Fitting a Minibinder to the Helical Surface of Phosphoribosyl-ATP Pyrophosphohydrolase

A surface that mixes methionines and small aliphatic side chains with acids, bases and amides poses a double problem. A partner must cover the nonpolar atoms closely while leaving the polar ones either paired or in water. Such a site on phosphoribosyl-ATP pyrophosphohydrolase, a histidine biosynthesis enzyme from Pseudomonadota, was the target for a 65-residue helical minibinder. All structures and binding outcomes here are predictions, with no laboratory measurement behind them.

Target sequence: MNKHLQQVRDFHDQFGIDQPDYPETMHLSDMDIVMRQALLMDCGSETLKAITIGDLAKILAGLVDLAYNSLAAIACSGGDVVSTSVAWRQDGSVLPVMEVLSDKINNCASGECIHYSALYNICEQLARGFINADFDKAFNLVHNNLMQSAGSSVSAGRDYKQRIAKETLPPAPDLSDALYE

Starting binder sequence: SSIFSSIVKILKRFIEAGAEGKFSPELIEKIVEFFRFQVEFDSEEGKLTEEETEILYSLIEKLAQ

Predicted starting complex, target first:
Amino acid sequence: MNKHLQQVRDFHDQFGIDQPDYPETMHLSDMDIVMRQALLMDCGSETLKAITIGDLAKILAGLVDLAYNSLAAIACSGGDVVSTSVAWRQDGSVLPVMEVLSDKINNCASGECIHYSALYNICEQLARGFINADFDKAFNLVHNNLMQSAGSSVSAGRDYKQRIAKETLPPAPDLSDALYE
Amino acid sequence: SSIFSSIVKILKRFIEAGAEGKFSPELIEKIVEFFRFQVEFDSEEGKLTEEETEILYSLIEKLAQ
């Protein structure tokens, strides 16, 4: 199992969020796909804005949030991260980065694990190749922050989705230590 | 175009979910921002016709209501 997917599954187990036992796959419901797509587009909007401003810490936070939500969808389908051939055109401008993120987010509307996996994979690649960041370190910082704060939300299986999208989330962790600069 | 059909399909699902009260106003605002970016970008790249672009903006406005 992918190590970041295991962390997301640990978060789901700790806070009572239903997920199939791995590897027992199941299809996400149509409404679950719609709600997850809305969360991905919310995170996508914030990430695209961060790219236009050039705020490296906010870009990294957005890439990790997109990855976390993609892995949450995979976990709730009972699958694993699928190996995907994702790439982006490295021409020195931000346009190909914004294009590939938009494309991979849009494809997740199918609810298919291959598309969630492609979004996770491109977020890791962009953290490394576009902003020269330690994606694993950033992911761990976000994950640990969620695990600590979520102790107050143990009873609500939907709260992790609202926490990603709402002001009730803990303050974002400082990701500057994951930027190599 | 196939990009147009994909975006229409997603927007219609969101309009239905929004009408059922599934989205907070803050979430709707961010989804609308994402769609506006996507439509503007795809139109500038020549992936959408002017007519397709106008239809998508109309659907985005419906979602924003």

In the starting model, the binder's second helix lay along the target from A38 to K49 and reached across to target M98, E99, S102 and I105. Its first helix and the following loop met the region around target V34 and A109. Each mutant was made from, and compared with, the best design so far, called the reference. Swaps, and residues not marked as the target's, belong to the binder.

The first mutant combined R13M and E54K. R13, in the first helix, touched target V34 and hydrogen-bonded to the backbone of target A109; E54, in the third, had no lasting target contact. The predicted affinity trailed that of the reference by a wide margin. M13 kept the nonpolar contact without the hydrogen bond, and K54 stayed clear of the target. The contacts could not show whether the lost bond or the remote charge reversal mattered more.

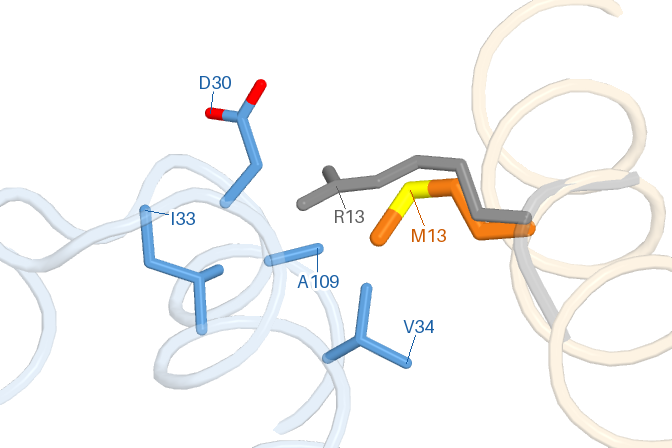
R13M beside target V34 and A109, with the old side chain gray, the new one orange and target residues blue. Throughout, dashed lines are the polar contacts of just the one model drawn; some don't hold up in repeat predictions, and the text doesn't count them.

The next mutant carried F23E and F37Y. The loop residue F23 rested on target M35 and A38, and F37, in the second helix, on target L48 and M98. The reference was predicted to remain much the better binder. The mutant could not be placed reliably on the target. A carboxylate facing a nonpolar patch was a plausible cause, since it must shed water without gaining a partner.

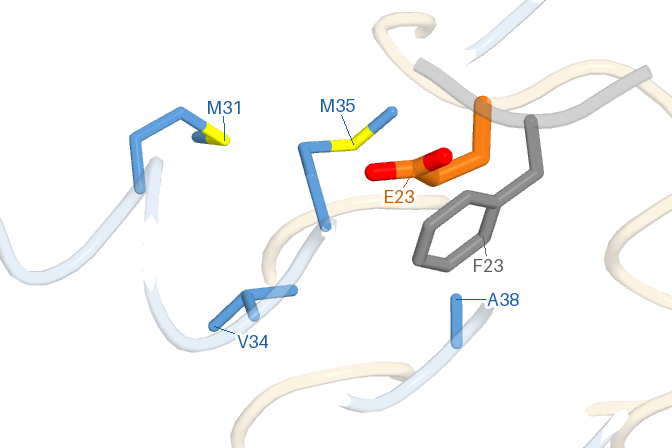
F23E with target M31, V34, M35 and A38.

F34V and F35Y altered the middle of the second helix. F34 sat among target M41, G44, S45, L48, S102 and I105, while F35 touched target M41. Computed affinity turned out far lower. V34 reached only target M41 and S45, whereas Y35 kept its predecessor's contact. A glycine in a helix leaves a hollow that a partner's ring can fill, and valine was probably too short to fill the one at target G44.

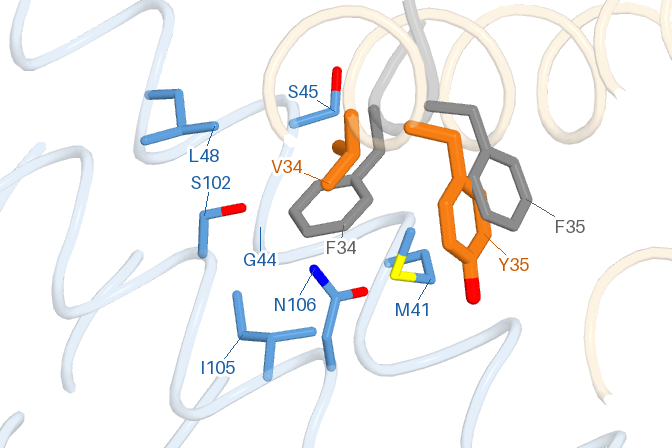
F34V and F35Y with target M41, G44, S45, L48, S102 and I105.

I10K and F14L changed the first helix, where I10 touched target A109 and F14 spanned target V34, Q37, A38 and M41. In silico, affinity declined steeply relative to the reference. No dependable binding geometry emerged. A charge beside the target's alanine, or leucine's branched shape, might have spoiled the fit.

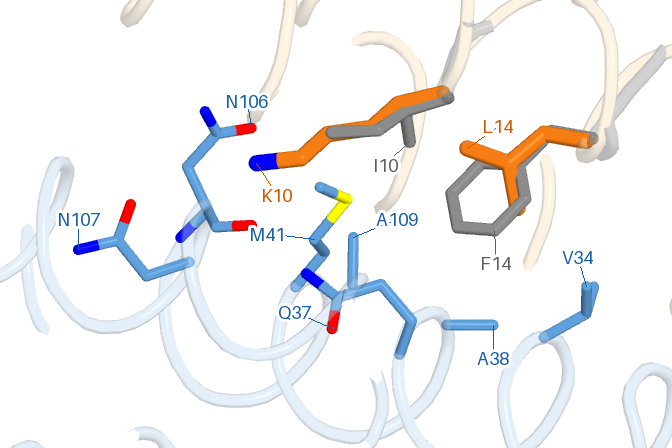
I10K and F14L, laid onto the reference pose, with target V34, Q37, A38, M41 and A109.

F37V was paired with Q38L. F37 lay against target L48 and M98, and Q38 only grazed target S102 and N106. With these swaps in place, predicted binding fell sharply, and the binder's position became uncertain. Valine may have lacked the ring's reach, and leucine could offer no hydrogen bond to its polar neighbors.

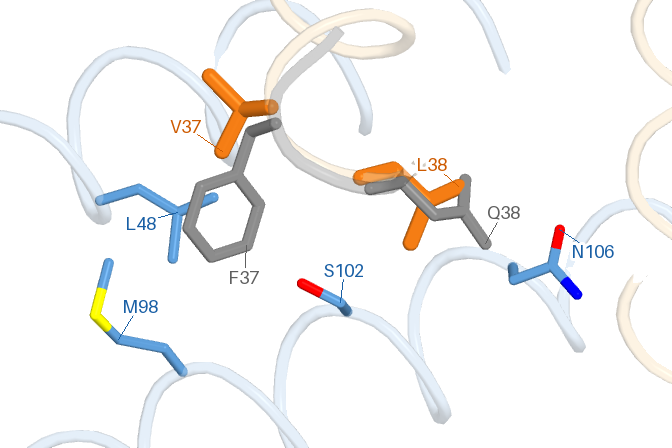
F37V and Q38L with target L48, M98, S102 and N106.

F14H and Q38H replaced the ring covering target V34, Q37, A38 and M41 and the amide near target S102 and N106. The computed call was that binding was far down. Again the model settled on no clear arrangement. Histidine is aromatic but much more polar than phenylalanine, which may have suited position 14 poorly.

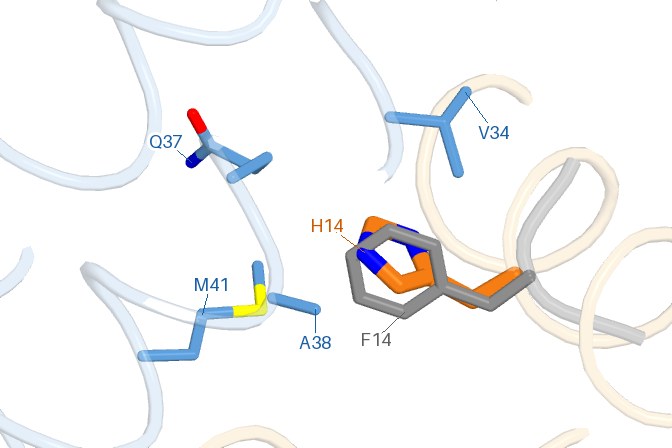
F14H with target V34, Q37, A38 and M41.

R13M was tried again, now with F41I. R13 touched target V34 and bonded to the target A109 backbone, while F41, late in the second helix, touched only target E99. The predicted affinity exceeded that of the reference, and this mutant took its place. M13 lay against target V34 and Q37, and I41 against target L95, M98 and E99. Isoleucine seemed to fit a nonpolar patch that the ring had missed, although neither swap was tested alone. The arginine's hydrogen bond was evidently dispensable here, which cast suspicion on E54K in the first mutant.

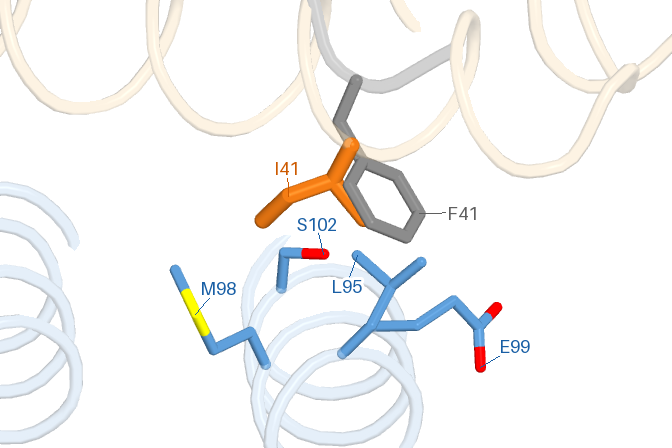
F41I with target L95, M98, E99 and S102.

K22E and F35V were made in the new reference, where the loop residue K22 touched target M31 and F35 touched target M41. The reference was expected to be the better binder by far. E22 formed a salt bridge with target K161, but V35 scarcely reached target M41. An exposed ion pair competes with water, and this one probably could not repay the lost packing.

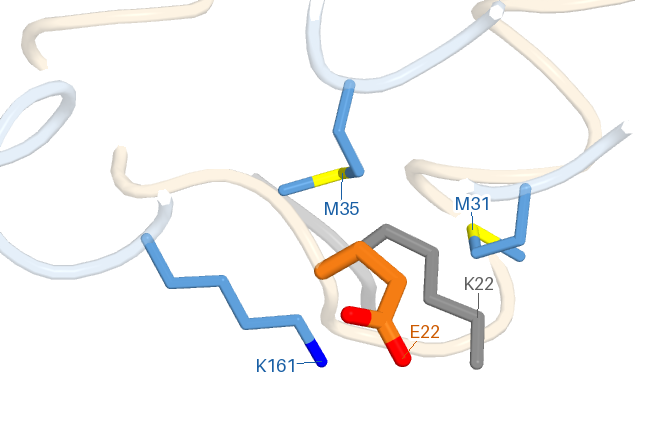
K22E with target M31, M35 and K161.

F34N and Q38R replaced the ring seated over target G44 and a glutamine that now hydrogen-bonded to target N106. Modelled affinity turned out much lower. N34 touched only target M41, bonding to its backbone, while R38 met target N106 and formed a salt bridge with target D103. The new polar contacts apparently did not make up for the emptied hollow.

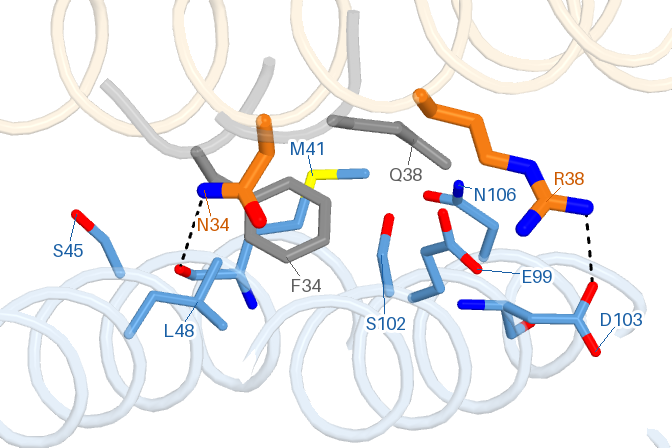
F34N and Q38R with target M41, L48, S102, D103 and N106.

F34Y and I41V added a hydroxyl to that same ring and shortened the side chain touching target L95, M98 and E99. In silico, affinity declined greatly. Y34 hydrogen-bonded to target N106 and the target S102 backbone but no longer touched target G44 or S45, and V41 had no stable contact. A displaced ring, a side chain too short for its patch, or both could have been responsible.

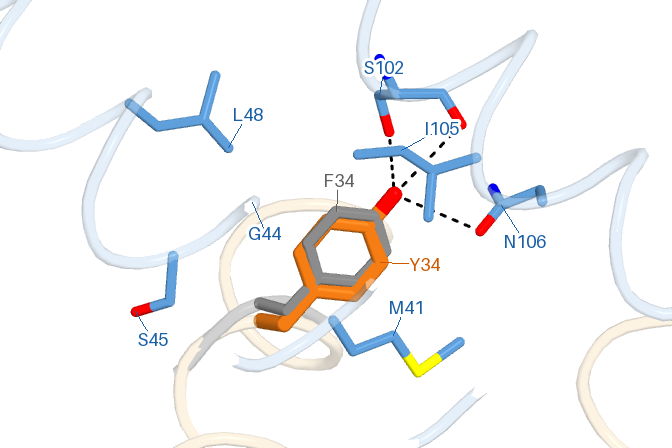
F34Y with target M41, G44, L48, S102, I105 and N106.

F23V came with I31L. F23 covered target M35 and A38, and I31, in the second helix, touched target A38 and M41. With both in place, predicted binding fell a long way. L31 kept the same partners, whereas V23 lost hold of the target. This suggested that the loop needed size at position 23 as well as nonpolar character.

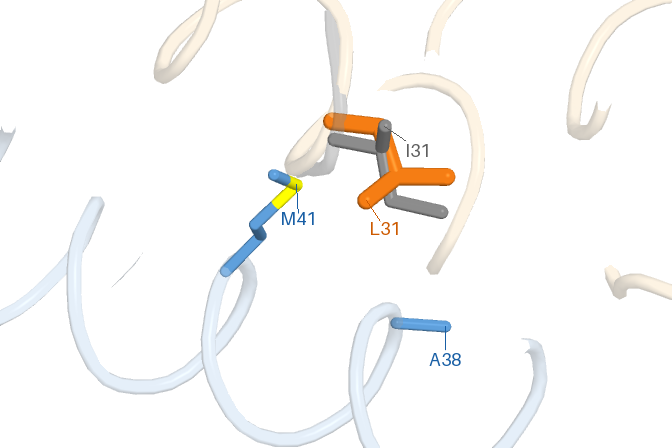
I31L with target A38 and M41.

I3H and E45K followed. I3 made no regular target contact, while E45, at the end of the second helix, paired with target R89 and touched target L95. The prediction put binding heavily down. H3 stayed off the target, and K45 brought a positive charge close to target R89. Repulsion was a likely contributor, though histidine might also have unsettled the binder's own fold.

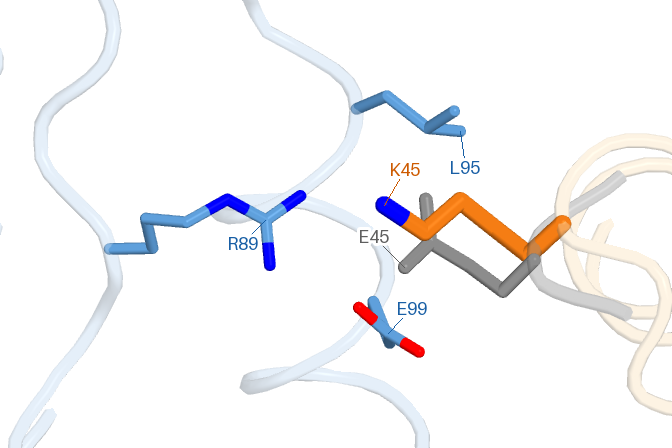
E45K with target R89, L95 and E99.

I10V and F14M changed the first helix, where I10 touched target N106 and A109, and F14 touched target Q37, A38 and M41. The computed affinity exceeded that of the reference, so both swaps were carried forward. V10 kept the same partners, M14 lay on target V34, Q37 and M41, and M13 now reached target A109. A smaller residue and a flexible, unbranched one may together have let the helix settle more comfortably while keeping its face nonpolar.

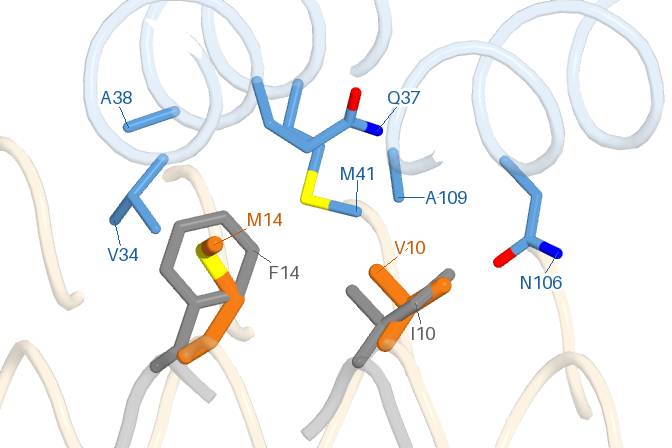
I10V and F14M with target V34, Q37, A38, M41, N106 and A109.

I31Y and E44W were introduced into this reference. I31 touched target A38 and M41, and E44, late in the second helix, touched target L95. The reference was predicted to stay far ahead as a binder. Y31 retained its partners, but W44 only brushed target L95; M14 lost target V34 and Q37, and L27 lost target A38. The added bulk may have pushed neighboring side chains off the surface.

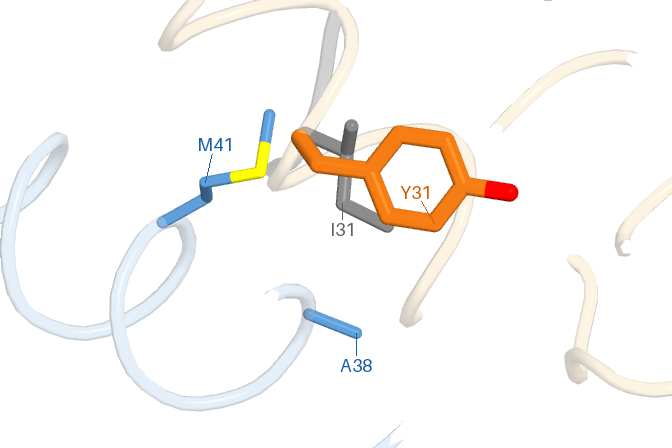
I31Y with target A38 and M41.

F37Y was next combined with E45A. F37 touched target L48, K49 and M98, and E45 paired with target R89 beside target L95. Predicted affinity turned out essentially unchanged, and the reference was kept. Y37 held target L48 and K49, while A45 made only glancing contacts. The salt bridge thus appeared expendable, and the tolerance of tyrosine pointed to F23E as the likelier fault in the second mutant.

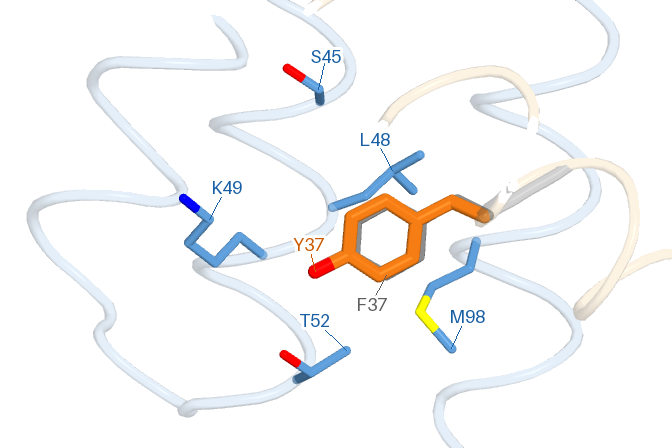
F37Y with target S45, L48, K49, T52 and M98.

I41Y and E45D altered the isoleucine on target L95, M98 and E99 and the glutamate paired with target R89. In silico, affinity was roughly on par with the reference, which was retained. Y41 covered target L95 and M98, and D45 kept the salt bridge but lay near the like charge of target E99. Reaching the nonpolar patch seemed to matter more than whether position 41 was aliphatic or aromatic.

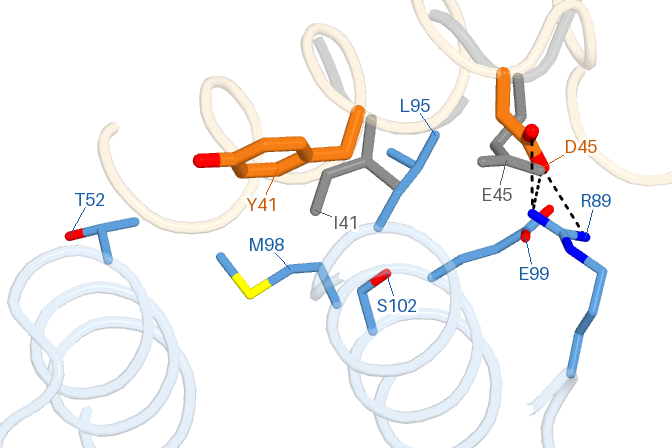
I41Y and E45D with target R89, L95, M98 and E99.

L27H and E33D lay earlier in the second helix. L27 touched target A38, D42 and I164; E33 hydrogen-bonded to target S45 and paired with target K49, close to the acidic target E46. With these swaps in place, modelled binding stayed about level, and neither was adopted. H27 kept target A38 and hydrogen-bonded to target D42, while D33 hardly reached target S45. The new bond and reduced repulsion may have offset the losses.

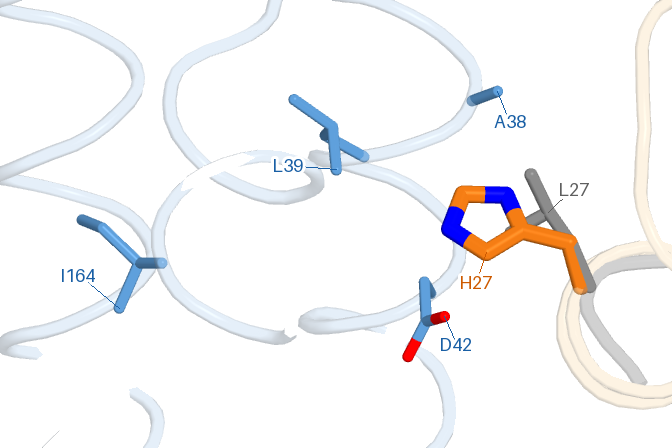
L27H with target A38, L39, D42 and I164.

F37Y was also paired with E45L, again changing the ring on target L48, K49 and M98 and the acid beside target R89 and L95. The computed call was that binding was about flat, and the reference stood. Y37 kept all the ring's partners, and L45 rested on target L95 and E99. Once more, the salt bridge seemed to count for little.

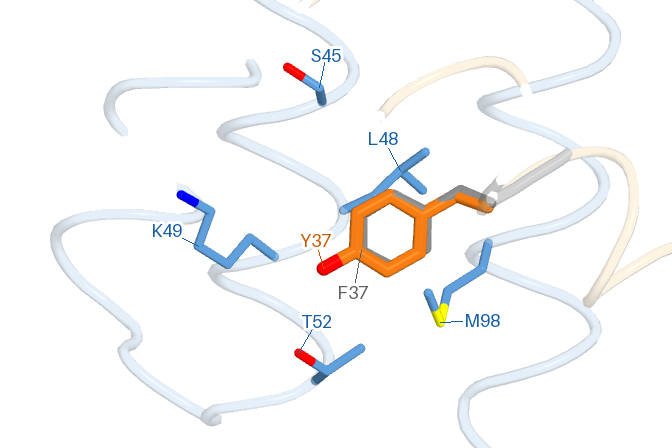
F37Y with target L48, K49 and M98, alongside target S45 and T52.

The best design overall carried I10V, R13M, F14M and F41I. It was predicted to bind far better than the starting design, and its interface was modelled with confidence.

Final binder sequence: SSIFSSIVKVLKMMIEAGAEGKFSPELIEKIVEFFRFQVEIDSEEGKLTEEETEILYSLIEKLAQ

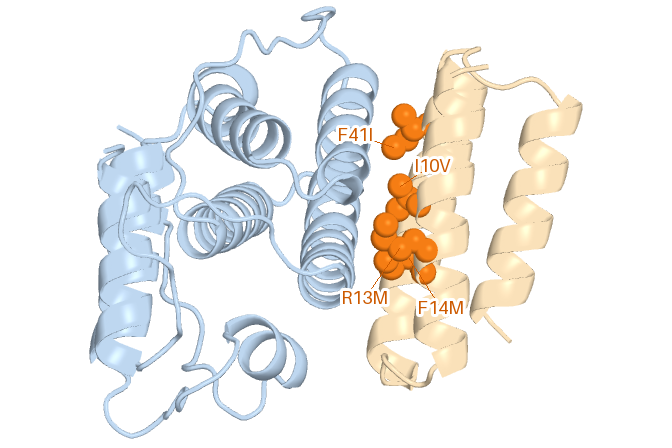
The final complex, with the target pale blue, the binder pale orange and side chains that differ from the start as orange spheres.

The predictions favored a closely fitted nonpolar face, although paired swaps left each position's role an inference. At its center was F34, in the hollow lined by target M41, G44, L48, S102 and I105; every mutant with valine, asparagine or tyrosine there fared far worse. Around it, the models preferred F23 over target M35 and A38, a moderate aliphatic residue such as I31, F35 against target M41, and phenylalanine or tyrosine at 37 against target L48. Position 41 was best served by a side chain reaching target L95 and M98, as isoleucine and tyrosine did. In the first helix, the favored set was valine at 10 with methionines at 13 and 14.

Positions 27, 33 and 45 were more forgiving, and new salt bridges or hydrogen bonds did not rescue mutants that lost central packing. The predictions argued against shrinking the rings at 23, 34, 35 and 37, placing polar or charged groups at 10, 14 or 23, adding bulk at 31 and 44 together, and setting a positive charge beside target R89.